# Mutating a minibinder against an Anoxybacillus aldolase

The target was the bifunctional 4-hydroxy-2-oxoglutarate aldolase/2-dehydro-3-deoxy-phosphogluconate aldolase from Anoxybacillus, possibly just one domain of it. The site was a largely hydrophobic surface formed mainly by a strand, a neighbouring helix and their flanking loops.

Target sequence: MDLFEFIRSITIVPVIRGATVDNIIPIGLALQQGGIPIMEITMETREALYALEKAVLELEGMVVGAGTVIDSETAQRVIEAEAQFVVSPSFSVDVIQIAKKRKIFSVAGGLTPTEIVAAFQCGADMIKVFPASTFGPKYIQQIKEPLPHIPLMG

Starting binder, 69 residues: MSEKFTFTSSEDLAELLRELGLSDRVGPGVHVPPDVEIEFDVPDKDGRMVTLIFSRDAETGKWTVEIIS

Computed backbone of the complex, before any changes:
């Protein structure tokens, strides 16, 4: 299965906050043993970038991505660390376009139909409806009805 | 709406997840190091999306699961 098809098919992506070079491998191994071959490491610290790089290198069979990618500098760094996907909490043209140019799966944040369509047209491979808990699953269903071609996650 | 549950053992956590119909979705017992949060967005048995935030208190070793629905 192609990597993009795999990521698009995944329904559960654990988000890891507080990753370090010392803790990320045990976390990743536990997820793999639990049948979850994917994780998103948030880029809140510089050590999270090193943890990401280590996870990509050492966790065979694990799809490792970067979360909280809010600007082009962070996007460049995580792609250089060989992140296999990037997640931005909001619509960022620069992040989407860098990911597209580097052929990295991108997940862009969006709340309204205008934001969702703009991010998809810009090249995002999937839109994360954020904040999802505020509006619930009915909101996502209502968005999908006129936009069935846009992959959404909650 | 959120609810917080604190546990002293992984068996008690597994029982809670089973009672909530979430055990098949989160897998067998998430092991969380101190100072780390692991977040899952999963559907419950009724299809409603639920956010589970797992953490571990470094001082007590207790597990905390916050359930946001």
């Amino acid at each position: 299965m192609d990597l993009f098809e795999f990521i698009r098919s995944i329904t559960i992506v654990p988000v890891i906050r507080g990753a370090t070079v010392d803790n990320i491998i045990p976390i990743g191994l536990a997820l793999q043993q639990g049948g979850i071959p994917i994780m998103e490491i948030t880029m809140e610290t510089r050590e999270a970038l090193y943890a990401l790089e280590k996870a990509v290198l050492e966790l065979e069979g694990m799809v490792v991505g970067a979360g909280t990618v809010i600007d082009s500098e962070t996007a460049q760094r995580v792609i250089e660390a060989e992140a296999q996907f990037v997640v931005s909490p909001s619509f960022s043209v620069d992040v989407i376009q860098i990911a597209k140019k580097r052929k990295i799966f991108s997940v862009a944040g969006g709340l309204t139909p205008t934001e969702i369509v703009a991010a998809f047209q810009c090249g995002a491979d999937m839109i994360k409806v954020f904040p999802a808990s505020t509006f619930g699953p009915k909101y996502i269903q209502q968005i999908k009805e006129p936009l069935p071609h846009i992959p959404l996650m909650g | 709406m959120s609810e917080k549950f604190t546990f002293t053992s992984s068996e008690d956590l597994a029982e809670l997840l089973r009672e909530l119909g979430l055990s098949d979705r989160v897998g067998p017992g998430v092991h969380v190091p101190p100072d780390v949060e692991i977040e899952f967005d999963v559907p419950d048995k009724d299809g409603r999306m639920v956010t589970l935030i797992f953490s571990r208190d470094a001082e007590t070793g207790k597990w905390t699961v916050e359930i946001i629905s």

The binder's second strand lay along the target strand, with backbone hydrogen bonds from Glu37 and Glu39 to target Arg17 and Val15. The binder's preceding loop and second helix added nonpolar contacts. All structures and effects described here were computed, so they are plausible predictions that no measurement has verified.

## Trial 1: S55T

Binder Ser55, in the third strand, had no lasting contact with the target. Threonine ranked worse than the starting design, which was kept. The variant could not be placed reliably on the target, and the contacts did not explain why.

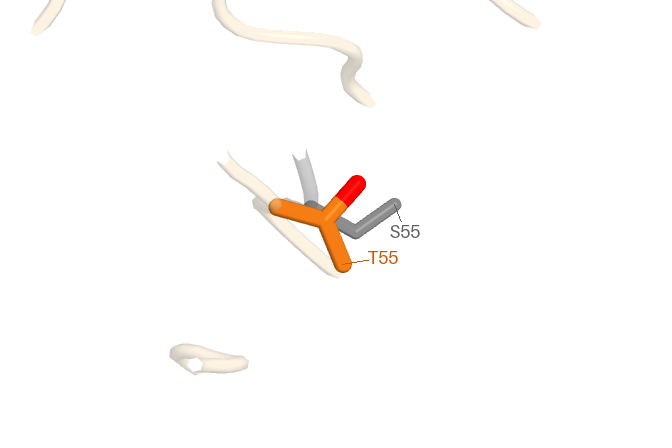
S55T, with the old side chain gray and the new one orange; target residues, blue in other close-ups, were too distant to draw. Dashes in these pictures mark polar contacts in a single prediction; the text counts only contacts that most of the models share.

## Trial 2: V26L

Val26, in the binder's second helix, made no consistent target contact. Leucine was predicted to strengthen binding greatly, and this design became the running best. Leu26 only grazed target Ile36, but binder His31 gained contacts with target Pro26 and Ile27. The longer side chain may have helped seat the adjoining loop.

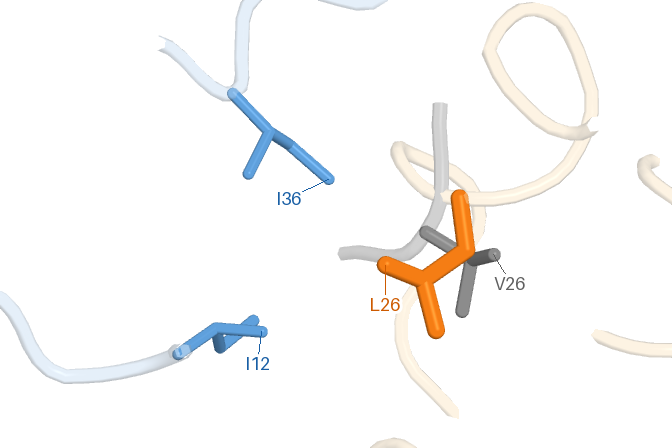
V26L with target Ile12 and Ile36.

## Trial 3: E39L

Binder Glu39 made a backbone hydrogen bond with target Val15 and a salt bridge with target Arg17. Leucine ranked about the same and was not adopted. It kept the hydrogen bond and rested against Arg17, while binder Glu37 took over the salt bridge, probably compensating for the lost charge.

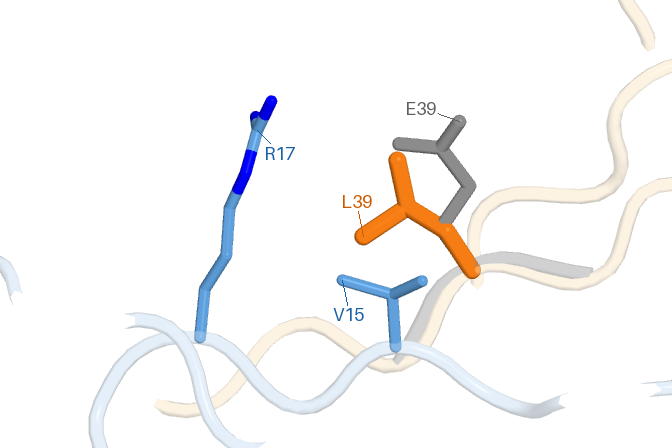
E39L with target Val15 and Arg17.

## Trial 4: V30A

In the binder's loop, Val30 lightly brushed target Ala30. Alanine ranked far lower than the running best. No dependable binding arrangement emerged, suggesting that valine's extra bulk supported the loop's shape.

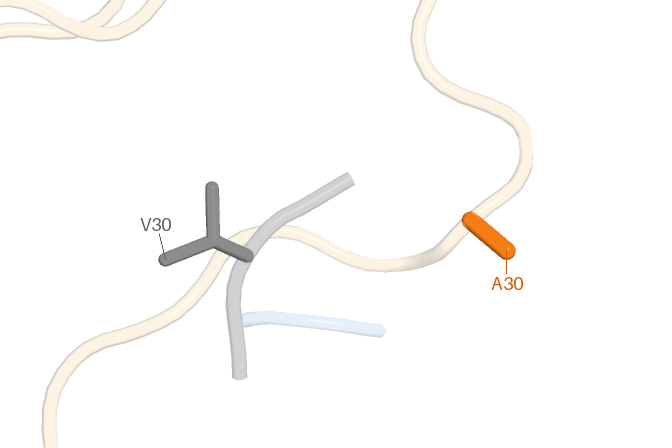
V30A laid onto the earlier design's pose, with no target residue near enough to draw.

## Trial 5: I38D

Ile38, in the binder's pairing strand, lay against target Ile16. Aspartate was expected to reduce affinity sharply. The binder's placement became uncertain, plausibly because a short, charged group could not replace isoleucine's hydrophobic bulk.

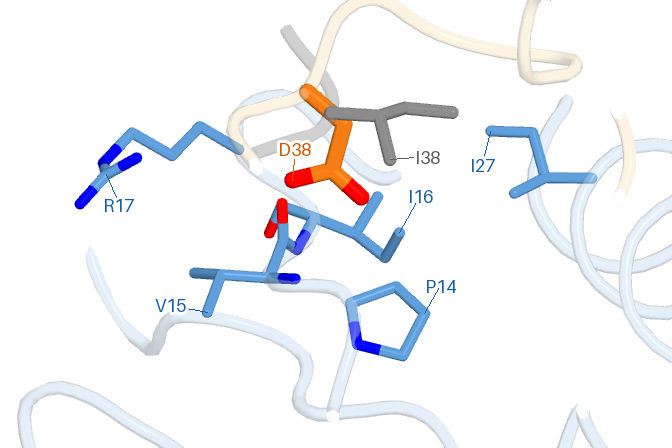
I38D laid onto the earlier design's pose, with target Pro14, Val15, Ile16, Arg17 and Ile27.

## Trial 6: V36M

Binder Val36, just before that strand, touched Ile27 of the target helix. Methionine was predicted to be highly damaging. The complex was no longer well defined. Although also hydrophobic, methionine may have been too long for a space suited to compact valine.

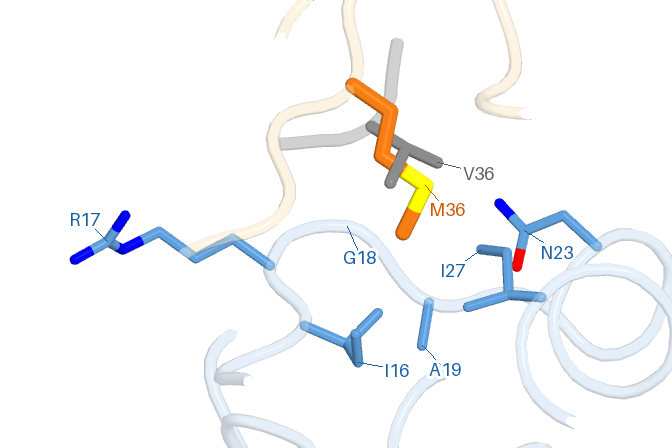
V36M with target residues including Ile16, Asn23 and Ile27.

## Trial 7: L26A

The binder's adopted Leu26 made only glancing contact with target Ile36. With alanine, the design ranked far worse. Ala26 did not engage the target, and binder His31 lost target Ile27, although binder Phe40 gained target Ile36. This again suggested that leucine helped position the loop.

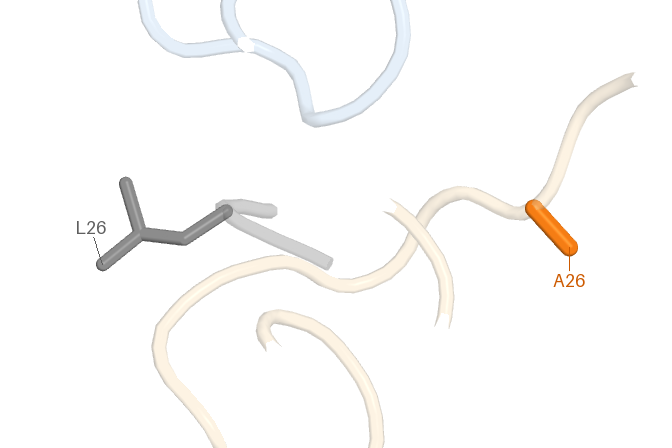
L26A with the old binder laid onto the new pose and no target residue near enough to draw.

## Trial 8: P33M

Pro33, in the binder's loop, sat against target Asn23 and Ile27. Methionine was predicted to weaken binding greatly. The variant had no trustworthy placement, perhaps because proline's ring had both stiffened the loop and fitted the target helix.

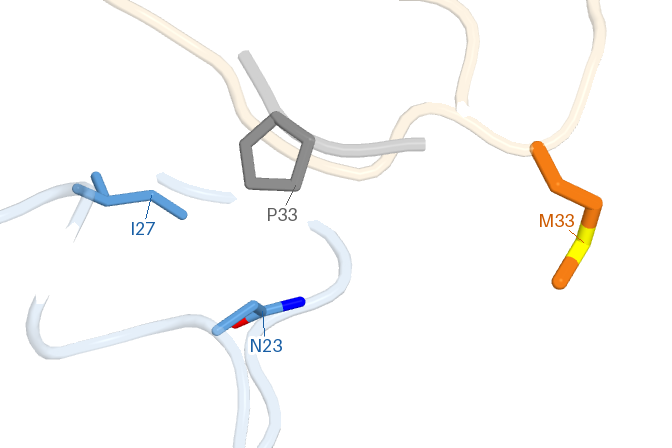
P33M laid onto the earlier design's pose, with target Asn23 and Ile27.

## Trial 9: E37Y

Binder Glu37 shared a backbone hydrogen bond with target Arg17. Tyrosine ranked far lower. The binding geometry was left unresolved. That bond needs no particular side chain, so the bulky ring may have disturbed the surrounding strand pairing.

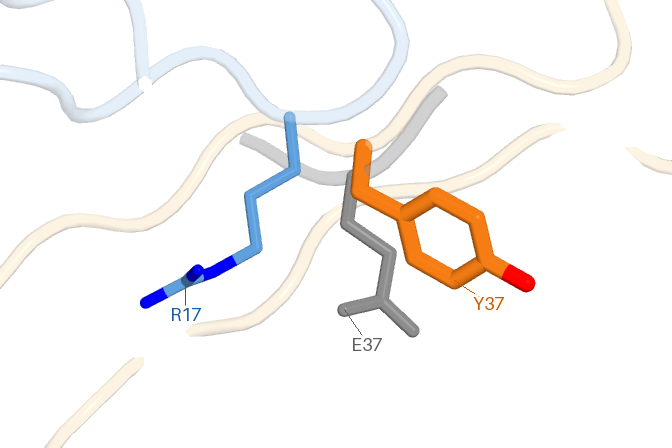
E37Y with target Arg17.

## Trial 10: S23D

Ser23 occupied a binder loop without persistent target contact. Aspartate ranked higher and joined V26L in the running best. Asp23 also stayed clear of the target, so the contacts did not explain the gain.

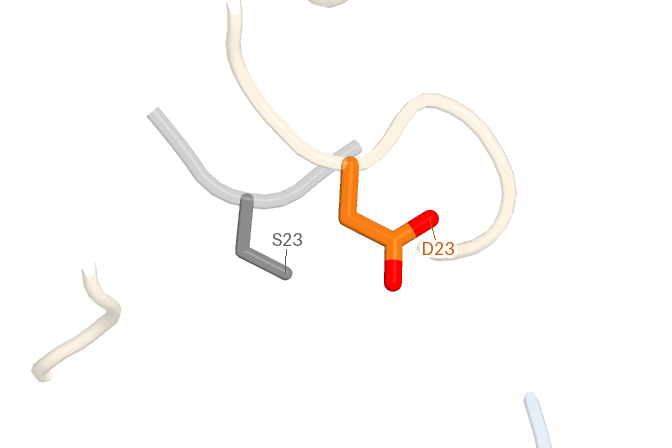
S23D, with no target residue near enough to draw.

## Trial 11: V30P

Binder Val30 still only skimmed target Ala30. Proline was expected to reduce affinity substantially. Pro30 lost that touch, binder His31 lost target Pro26 and Ile27, and binder Pro33 traded target Ile27 for Pro26. A new salt bridge from binder Asp41 to target Lys128 did not compensate. Proline's restricted backbone probably reshaped a loop that valine had supported.

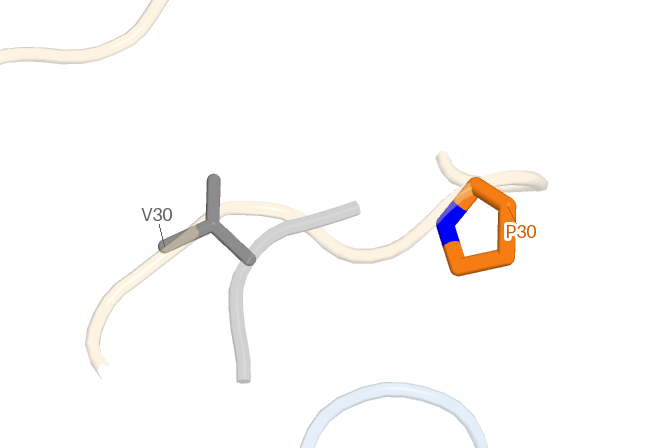
V30P with the old binder laid onto the new pose and no target residue near enough to draw.

## Trial 12: I38V

This mutation removed one carbon from binder Ile38, which contacted target Ile16. The design ranked far worse. It could not be positioned with confidence. Valine is hydrophobic and suits strands, so the missing volume was the likely cause.

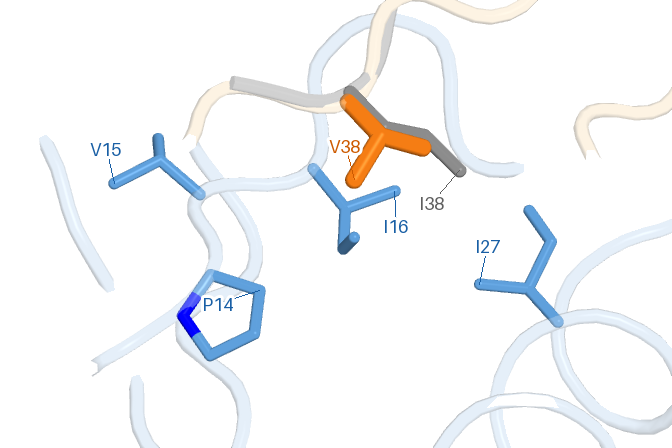
I38V with target Pro14, Val15, Ile16 and Ile27.

## Trial 13: F40L

Phe40, further along the binder strand, nestled against target Ile12, Pro14 and Leu31. Leucine was predicted to be tolerated, leaving the running best unchanged. Leu40 retained Ile12 and Pro14. Binder Gly29 gained a backbone hydrogen bond with target Leu31, and binder Glu37 a salt bridge with target Arg17, possibly offsetting the lost ring.

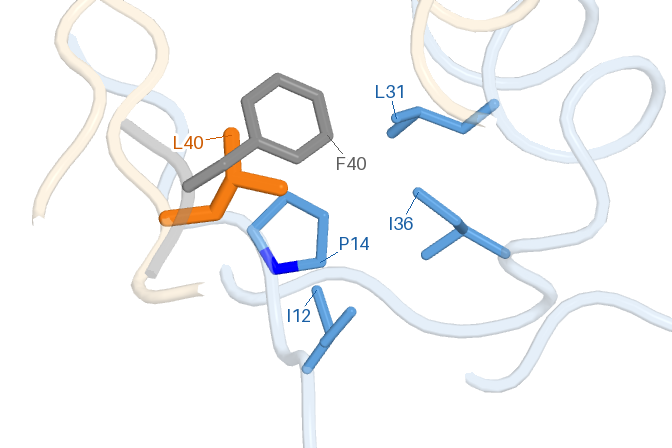
F40L with target Ile12, Pro14, Leu31 and Ile36.

## Trial 14: F40W

Binder Phe40, touching the same target residues, was next changed to tryptophan. The mutation was predicted to be very damaging. Trp40 kept target Ile12 and Pro14 but exchanged Leu31 for Ile36, while binder Leu26 pressed against both Leu31 and Ile36. These contacts gave no clear explanation, though the larger ring may have strained the fit.

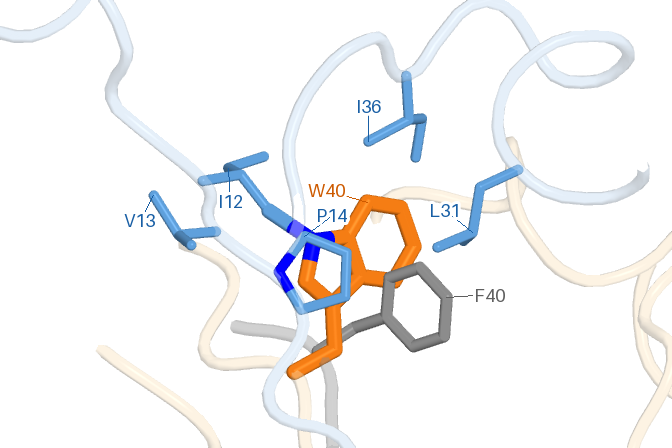
F40W with target Ile12, Val13, Pro14, Leu31 and Ile36.

## Trial 15: E37Q

Binder Glu37, paired through its backbone with target Arg17, became glutamine. The ranking was essentially unchanged, and glutamate stayed. Gln37 preserved the hydrogen bond, suggesting that charge was dispensable when the side chain's shape was similar.

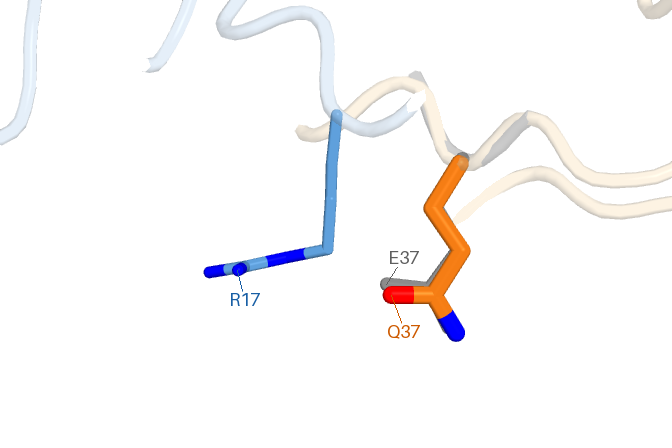
E37Q with target Arg17.

## Trial 16: I38A

Binder Ile38, lying against target Ile16, was shortened to alanine. Much weaker binding was predicted. No reliable complex resulted, as with aspartate and valine, consistent with a need for isoleucine's full hydrophobic volume.

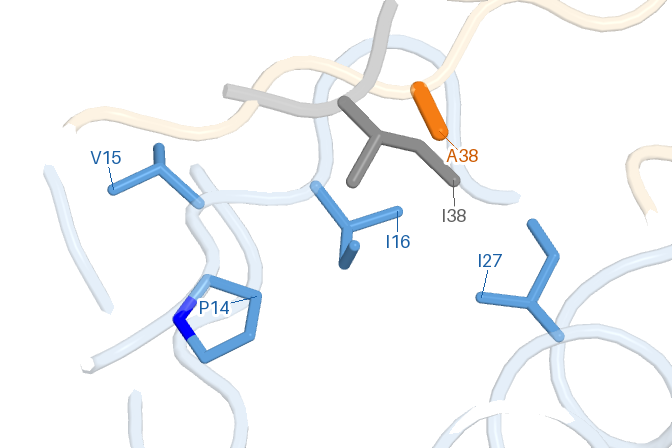
I38A with target Pro14, Val15, Ile16 and Ile27.

## Trial 17: G29A

Gly29, ending the binder's second helix, made faint contact with target Ala30, Leu31 and Gly34. Alanine was expected to enhance affinity and entered the running best. Ala29 settled against Leu31 and Gly34 and formed a backbone hydrogen bond with Leu31. Its methyl group probably filled a small gap and may have steadied the helix.

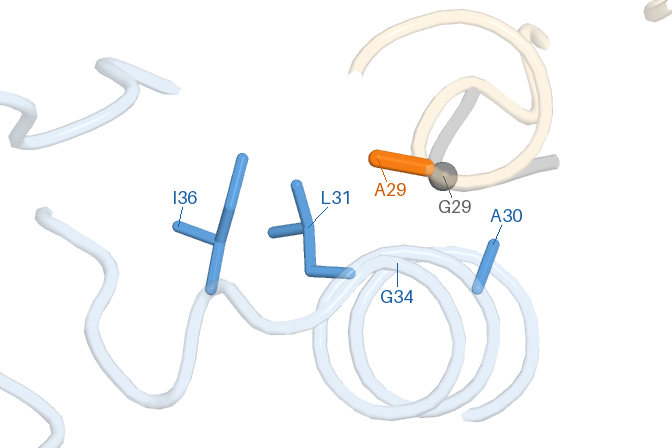
G29A with target Ala30, Leu31, Gly34 and Ile36.

## Trial 18: V36Y

Tyrosine replaced binder Val36, which leaned on target Ile27. The variant ranked far lower than the running best. Its position on the target was uncertain, and, as with methionine, crowding was a plausible cause.

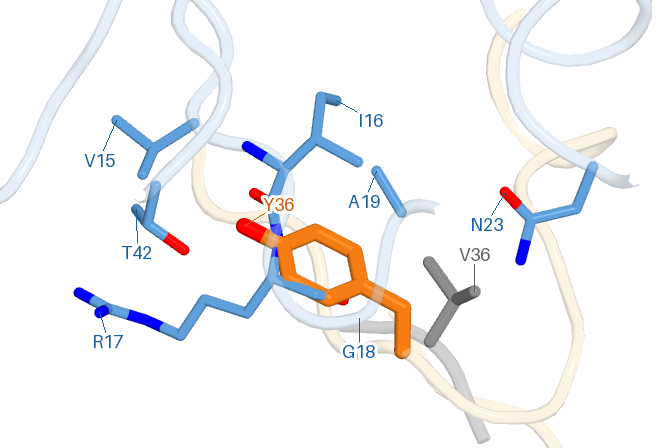
V36Y laid onto the earlier design's pose, with target residues including Ile16, Arg17 and Asn23.

## The final design: S23D, V26L and G29A

The overall best design carried these three mutations and ranked far better than the start, with a confidently predicted interface.

Final sequence: MSEKFTFTSSEDLAELLRELGLDDRLGPAVHVPPDVEIEFDVPDKDGRMVTLIFSRDAETGKWTVEIIS

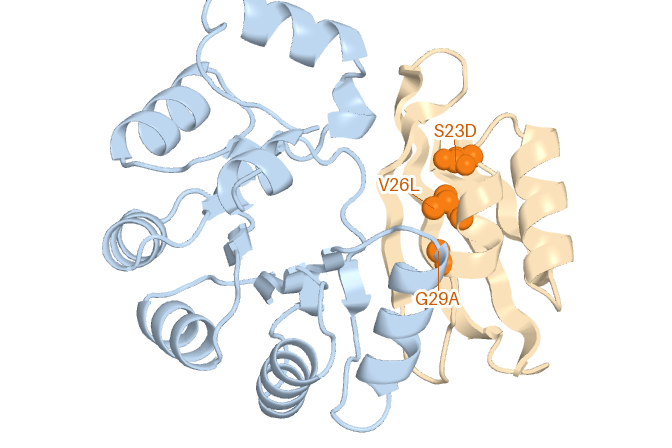
The final complex, with the target pale blue, the binder pale orange and the side chains changed by S23D, V26L and G29A as orange spheres.

## What this target wants from a binder

The predictions favored a binder strand paired with target Val15 and Arg17 through the backbones of positions 39 and 37. Either glutamate could individually lose its charge, as Leu39 or Gln37. The hydrophobic fit was stricter: isoleucine at binder position 38 against target Ile16 and Ile27, and phenylalanine or leucine at 40 against target Ile12 and Pro14. Binder Val42 also met Ile12 but was never varied.

Along the target helix, the predictions favored small Ala29, rigid Pro33 and compact Val36 on the binder, with the unvaried His31 adding contact. Binder Leu26, Val30 and Asp23 were preferred despite little or no target contact, possibly because they shaped the binder itself.

The predictions argued against shrinking binder positions 26, 30 or 38, enlarging 36 or 40, and introducing proline at 30, methionine at 33, tyrosine at 37 or threonine at 55.